A phenylalanine on a surface loop marked the centre of this site on the epsilon subunit of DNA polymerase III from unclassified Parcubacteria (the sequence may represent a single domain). Beside it lay strands rich in aromatic residues and a helix bearing both acidic and hydrophobic side chains. The binder was a nanobody, numbered here sequentially along its chain, as was the target. Nothing was tested at the bench, and all structures and binding outcomes were computed.

Target sequence: MDFESLKKFNRETIEKMDPIGGLYFIFNDRQEIIFIGKSKNNKKELLKHLNNASNKSGCILKNNPTYFWTGFWLGSESLEDLIEIYNPICNK

Starting nanobody: QVQLQESGGGLVQAGGSLRLSCAASGYTFSLYIFGWYRQAPGKEREFVAAINTDGDTEYADSVKGRFTISRDNAKNTVYLQMNSLKPEDTAVYYCAAENYRSGFSTYWGQGTQVTVSS

The predicted pose of the binder on its target:
Amino acid sequence: MDFESLKKFNRETIEKMDPIGGLYFIFNDRQEIIFIGKSKNNKKELLKHLNNASNKSGCILKNNPTYFWTGFWLGSESLEDLIEIYNPICNK
Amino acid sequence: QVQLQESGGGLVQAGGSLRLSCAASGYTFSLYIFGWYRQAPGKEREFVAAINTDGDTEYADSVKGRFTISRDNAKNTVYLQMNSLKPEDTAVYYCAAENYRSGFSTYWGQGTQVTVSS
């Protein structure tokens, strides 16, 4: 997969985001999905994870978070469906 | 690559209607999730509506009941029907296409201006 489609999980990159709602996926350095979230403001939520300020942030930060991707609200697959499909370590 | 071209914007009186179109070319249209975002001057870009590959839709709370997103796979086009327009709907409207299952990429159009006068 081309790494250029994923964004780096760091403060510089996240602070440049528009505060768009939808899904977000966080990846480790091997491009494995470690967390899937849904928020009305993905920028704010990703900043919370960087600051270890959310319930799941500790797990995310412990698992070498390296990349992220954000997308639209989805109607056909729920957050629960995506968690079952990808089984991310931090969504337990 | 997917290329997106918005059209249908313009000036409209409050309470009026507009229909925006987003023509998509390039990769297979039916594999993409499409959405509309908008950005008013001095404000951050915000989600408006999305439609997935199965035709299911989601809307921002501020537009529910007034806006309708649809897609026509035969014409490779996404629509946003905007009814009961308000001055606060004034913004540049952007079409976007995403496919997280095969590459985690997002494509944006250049935007079309919608201005709602009181």

At the start, the nanobody's Ile33, Tyr37, Phe47, Ala50, Ala96 and Glu98 surrounded the target's Phe72, while its CDR3 loop extended over the target's Trp69. Each trial altered the baseline, meaning the best design up to that point. Below, changed residues belong to the nanobody and their contact partners to the target.

In trial 1, the CDR3 change Phe104Pro appeared inconsequential for predicted binding. Phenylalanine had packed against Leu6, Phe25, Phe27 and Trp69, with a backbone hydrogen bond to Trp69. Proline lost that bond and Leu6 but kept the aromatic partners, and the nanobody's Tyr100 gained a backbone hydrogen bond to Tyr86, perhaps in compensation. The baseline stayed unchanged.

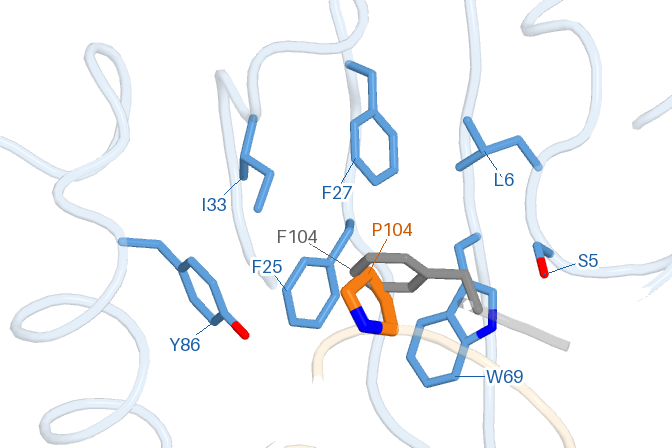
Phe104Pro near the target's Phe25, Phe27 and Trp69, with the old side chain gray, the new one orange and target residues blue. In every panel, a dashed line is a polar contact in that particular model; the text counts only contacts that most of the models share.

Trial 2 compared Asn52Asp (CDR2) and Ser102Val (CDR3) with the baseline, and the computed outcome was positive. Position 52 went from brushing Gly75 and Ser76 to brushing Leu74, and Val102 grazed Met1 where serine had lacked a steady partner. Such light contacts explained little. Elsewhere, the nanobody's Thr106 and Tyr107 gained hydrogen bonds to Trp69 and Asp2, respectively, while Phe104 lost its bond to Trp69. Both changes were carried forward.

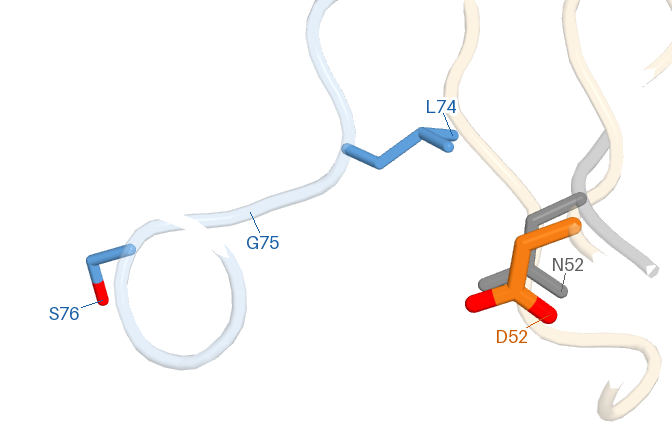
Asn52Asp beside the target's Leu74, Gly75 and Ser76.

Against the new baseline, Tyr100Val, Arg101Trp and Val102Ala (trial 3) likely lost heavily on binding, and no reliable pose was computed. In this CDR3 stretch, Tyr100 had rested on Leu23, Phe25, Trp69 and Leu82, whereas its two neighbors had touched the target only lightly. Valine probably could not span that hydrophobic surface, although no single change could be blamed.

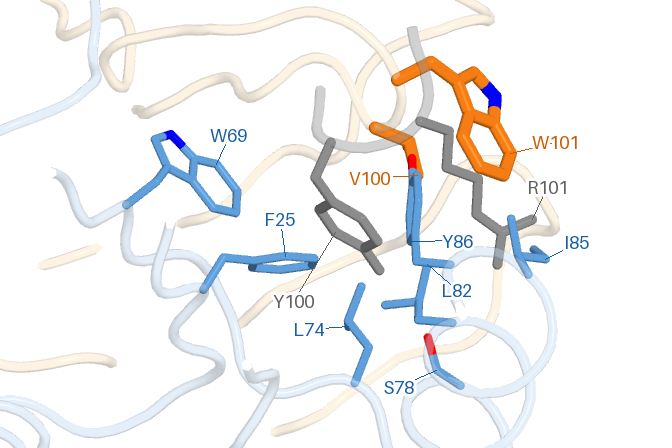
Tyr100Val and Arg101Trp laid onto the earlier pose, near the target's Phe25, Trp69 and Leu82.

In trial 4, Phe34Leu (CDR1) with Thr106Tyr and Tyr107Arg (CDR3) appeared strongly detrimental to predicted binding. Phe34 had only skimmed Phe72, but Thr106 had hydrogen-bonded to Ser5 and Trp69, and Tyr107 to Asp2. The variant could not be placed with confidence, so disruption of these bonds remained just one possible cause.

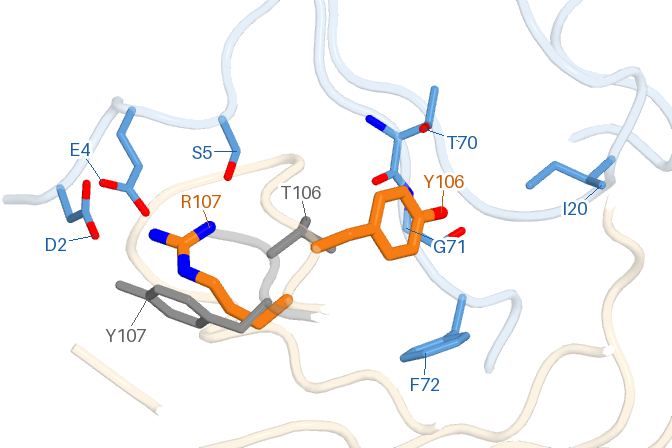
Thr106Tyr and Tyr107Arg laid onto the earlier pose, near the target's Asp2 and Ser5.

For Asp52Glu, Asp56Met and Ala96Phe (trial 5), the computed outcome was negative and the binding position uncertain. The two CDR2 aspartates had made little or no contact, while Ala96 in CDR3 had packed against Phe72. A phenyl ring in place of that methyl group may have crowded Phe72, but its effect was not isolated.

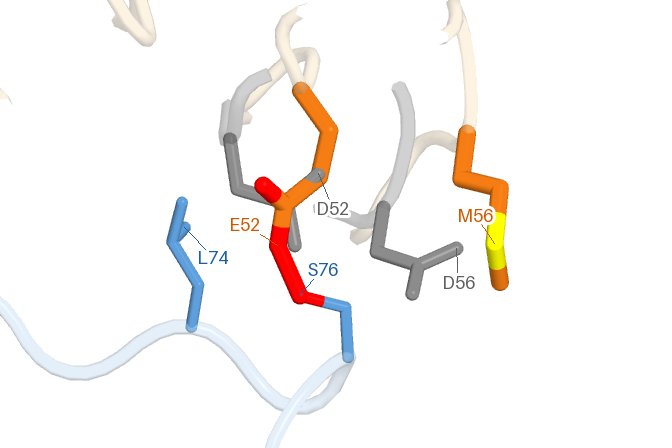
Asp52Glu and Asp56Met near the target's Leu74 and Ser76.

Against the baseline, Glu58Leu in CDR2 (trial 6) was predicted to lose on binding. Glutamate had lain against Trp73 and Leu74, whereas the leucine variant had no dependable pose. Despite these nonpolar partners, the position may have suited a long, flexible side chain with a polar tip better than a branched hydrophobic one.

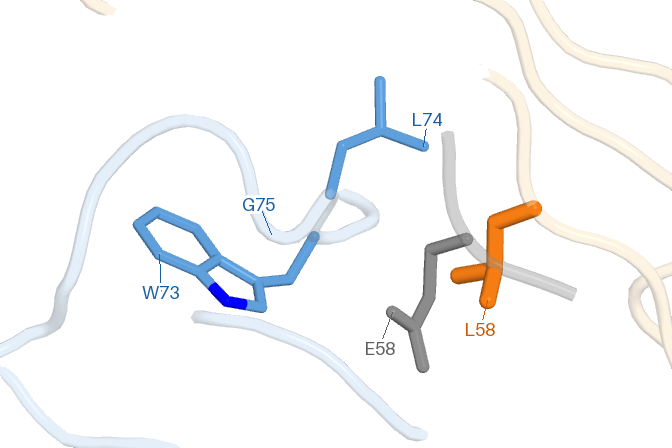
Glu58Leu beside the target's Trp73 and Leu74.

In trial 7, Phe34Lys appeared highly detrimental to modelled binding and left the complex unresolved. The marginal contact of Phe34 with Phe72 did not account for this. This CDR1 position usually points into the nanobody core, so replacing its ring with a charged chain may have disturbed the fold beneath the interface.

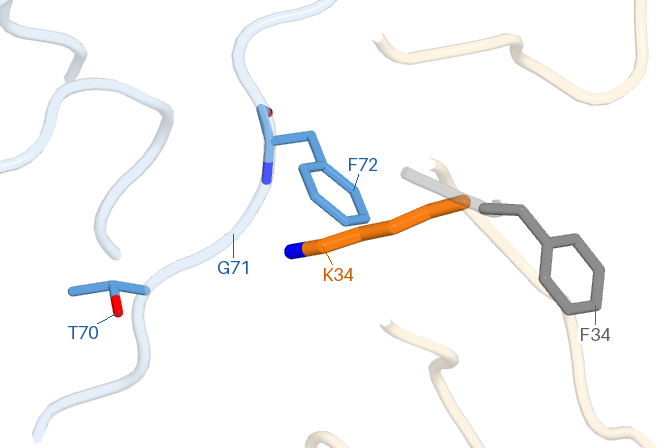
Phe34Lys laid onto the earlier pose, near the target's Gly71 and Phe72.

Trial 8 combined Glu58Gly and Phe104Met, with a sharply negative computed outcome and no trustworthy pose. Glycine removed the side chain that had met Trp73 and Leu74. Flexible methionine replaced a ring that had nestled among Leu6, Phe25, Phe27, Trp69 and the target's own Ile33. Either loss could have mattered.

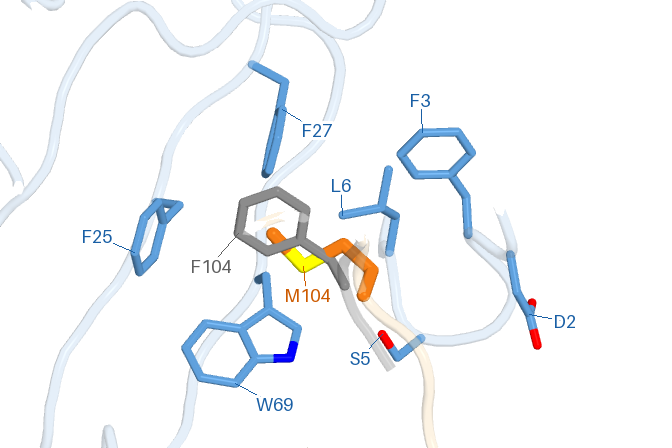
Phe104Met near the target's Leu6, Phe25, Phe27 and Trp69.

Against the baseline, Phe34Leu, Asn99Asp and Arg101Pro (trial 9) were expected to lose by a wide margin. The original residues had only grazed the target, at Phe72, Trp69 and the Ser78 to Tyr86 region, respectively. With no clear pose for the variant, contacts offered no explanation, though altered core packing or CDR3 shape was plausible.

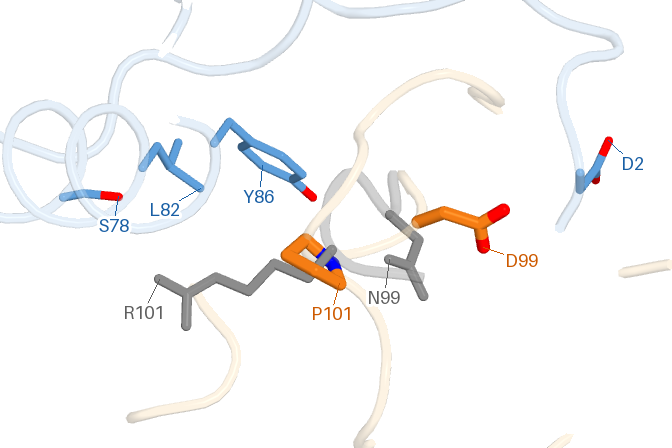
Arg101Pro and Asn99Asp laid onto the earlier pose, with the target's Ser78, Leu82 and Tyr86.

In trial 10, the CDR3 change Ser105Leu appeared detrimental to predicted binding. Serine had packed against Asp2, and the leucine variant was not confidently docked. A purely hydrophobic side chain may have been a poor match for this polar edge of the site.

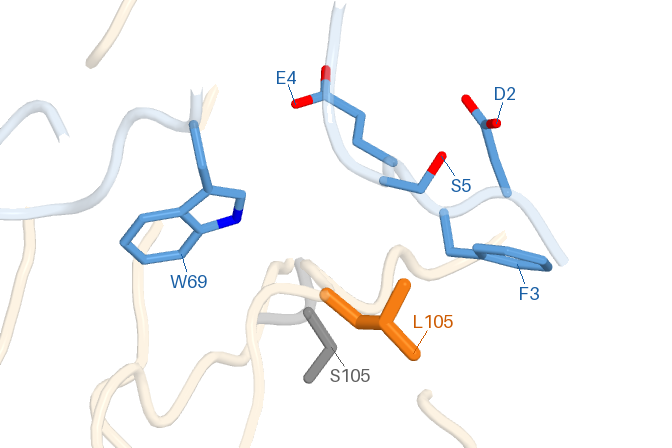
Ser105Leu near the target's Asp2, Glu4 and Ser5.

For Gly103Arg, Phe104Pro and Ser105Arg (trial 11), the computed outcome was positive, and all three entered the baseline. The pose shifted. Position 103 traded glancing contacts with Met1 and Asp2 for a backbone hydrogen bond to Tyr86. Pro104 gave up Asp2 and Leu6 but packed against the target's Phe25, Phe27, Ile33, Trp69 and Tyr86, while position 105 left Asp2 to brush Ser5 and Trp69.

Elsewhere, the nanobody's Arg101 gained a salt bridge to Asp81, and its Phe47 and Asp52 settled against Ile20 and Leu74, although contacts with Pro19 and Trp73 lapsed. Because proline alone had been neutral in the starting design, the gain probably depended on its new surroundings.

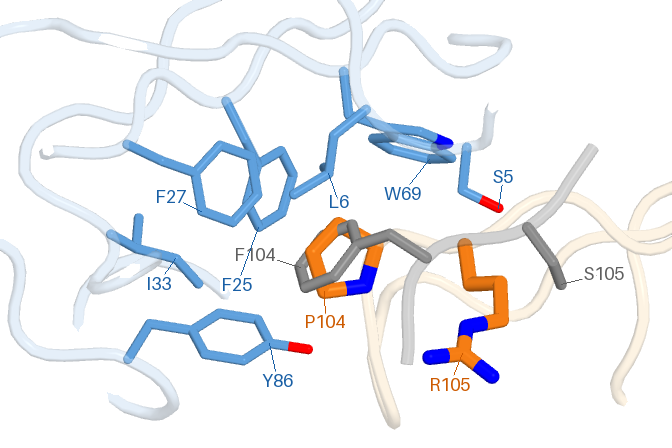
Phe104Pro and Ser105Arg near the target's Ser5, Phe25, Phe27, Trp69 and Tyr86.

Against this baseline, Glu58Lys, Glu98Ser and Tyr100Phe (trial 12) likely lost badly, with no convincing pose computed. Glu58 had contacted Leu74. Glu98 had packed along Trp69, Gly71 and Phe72, and both it and Tyr100 had hydrogen-bonded to the Phe72 backbone. Serine was probably too short to reach, and phenylalanine lacked the hydroxyl, but the changes were not separated here.

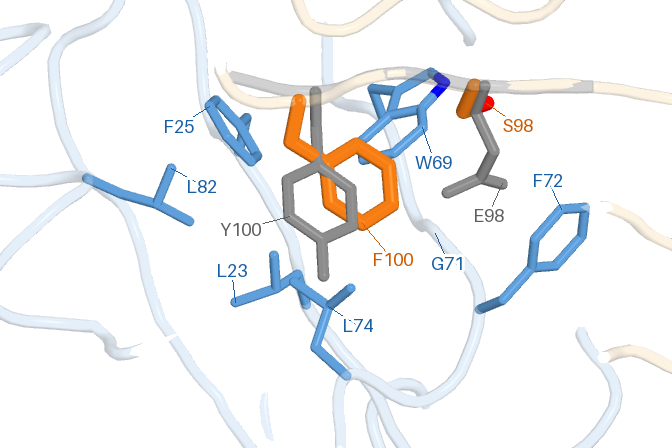
Tyr100Phe and Glu98Ser near the target's Trp69, Gly71, Phe72 and Leu82.

In trial 13, Arg101Pro alone appeared severely detrimental to predicted binding. Arginine had formed salt bridges with Glu77 and Asp81 and packed against Ile85, whereas proline made no lasting contact. The nanobody's Asp52 also lost Leu74 and Ser76, and its Arg103 lost the bond to Tyr86. New packing on Trp73, Met1 and Asp2 apparently could not replace the charge pairing.

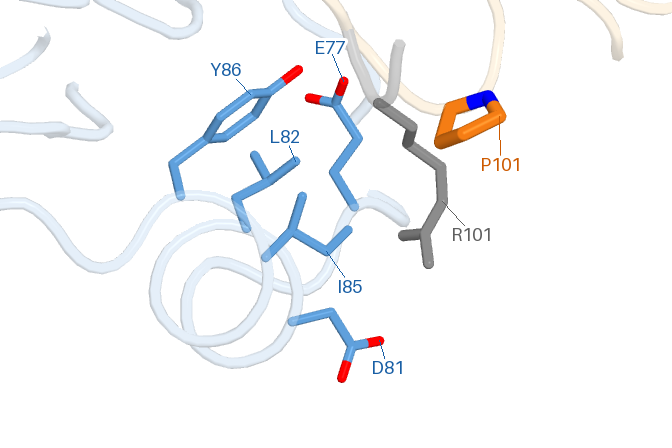
Arg101Pro facing the target's Glu77, Asp81 and Ile85.

The computed outcome of Glu98Asp (trial 14) was negative for binding. Aspartate preserved the charge, the packing on Trp69 and Phe72 and the hydrogen bond to the Phe72 backbone, but no longer touched Gly71. The extra methylene of glutamate therefore seemed to provide a closer fit.

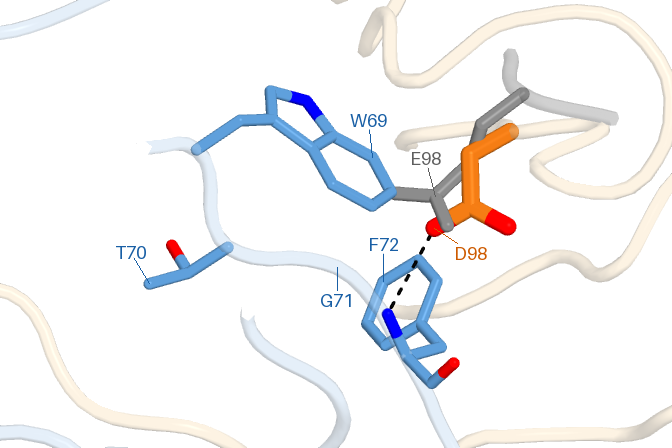
Glu98Asp beside the target's Trp69, Gly71 and Phe72.

Against the baseline, Glu58Lys alone (trial 15) was predicted to win, and it was retained. Both residues packed against Leu74, so contacts did not explain the gain. Lysine kept a long chain with a polar tip, and its positive charge may have suited the nearby acidic residues. The result suggested that the loss in trial 12 arose from position 98, position 100 or both.

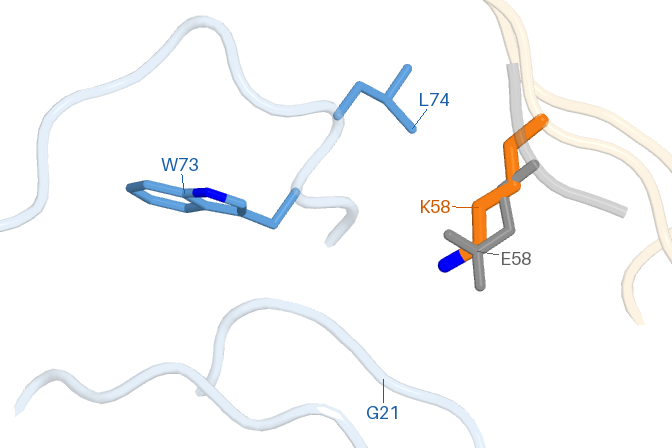
Glu58Lys near the target's Trp73 and Leu74.

In trial 16, Asp56Asn in CDR2 appeared beneficial to predicted binding and joined the baseline. Aspartate had scarcely reached Leu74, whereas asparagine packed against it and hydrogen-bonded to its backbone. The nanobody's Asp54 also came to rest on Ser76. An amide can donate a hydrogen bond to a backbone carbonyl, as a carboxylate cannot, which probably explained the preference.

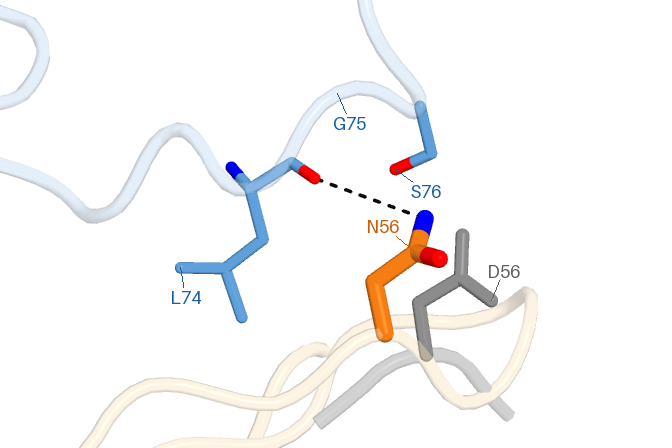
Asp56Asn beside the target's Leu74, Gly75 and Ser76.

For Asn56Tyr with Pro104Phe (trial 17), the computed outcome was strongly negative, and the pose was indeterminate. Tyrosine replaced the amide at Leu74, and phenylalanine replaced the proline seated on the target's Phe25, Phe27, Ile33 and Trp69. The shifted loop may no longer have accommodated phenylalanine, but either change could have been responsible.

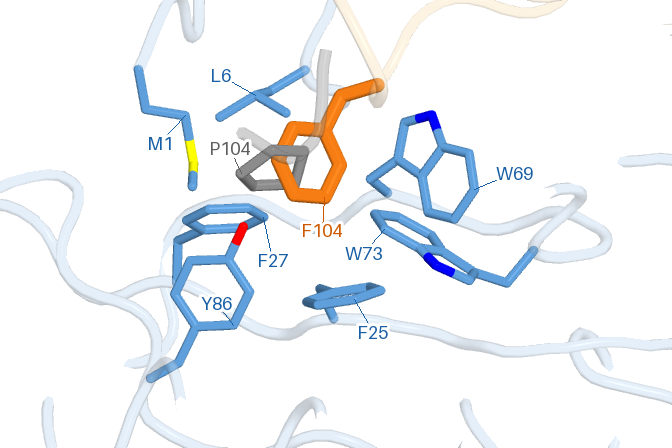
Pro104Phe near the target's Phe25, Phe27 and Trp69.

The best design was that of trial 16, carrying Asn52Asp, Asp56Asn, Glu58Lys, Ser102Val, Gly103Arg, Phe104Pro and Ser105Arg. It was predicted to bind far better than the starting nanobody, although its modelled interface was only moderately certain.

Final nanobody: QVQLQESGGGLVQAGGSLRLSCAASGYTFSLYIFGWYRQAPGKEREFVAAIDTDGNTKYADSVKGRFTISRDNAKNTVYLQMNSLKPEDTAVYYCAAENYRVRPRTYWGQGTQVTVSS

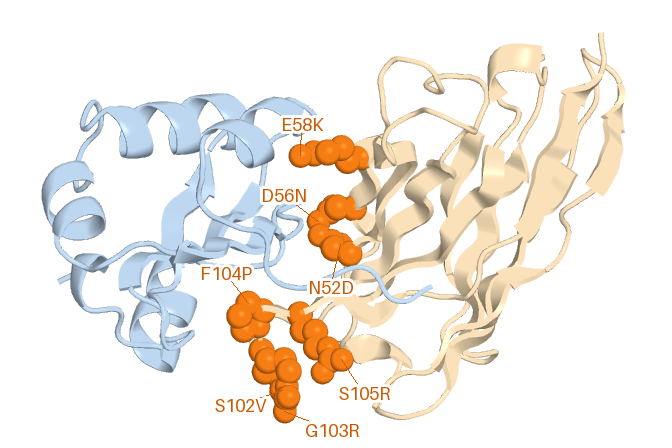
The final complex, with the target pale blue, the nanobody pale orange and side chains that differ from the start as orange spheres.

Overall, the predictions favored a binder that enclosed the target's Phe72 with small and hydrophobic side chains at positions 33, 37, 47 and 50. In CDR3, they favored full-length glutamate at 98 and tyrosine at 100 to engage Trp69 and the Phe72 backbone, arginine at 101 to pair with Glu77 and Asp81, and proline at 104, alongside arginines at 103 and 105, to sit on the aromatic strands. Around the target's Leu74 and Ser76, they favored polar CDR2 residues: aspartate at 52, an amide at 56 and lysine at 58. They argued against shortening the binder's Glu98, replacing Arg101 with proline, putting lysine at 34, or placing leucine at 58 or 105.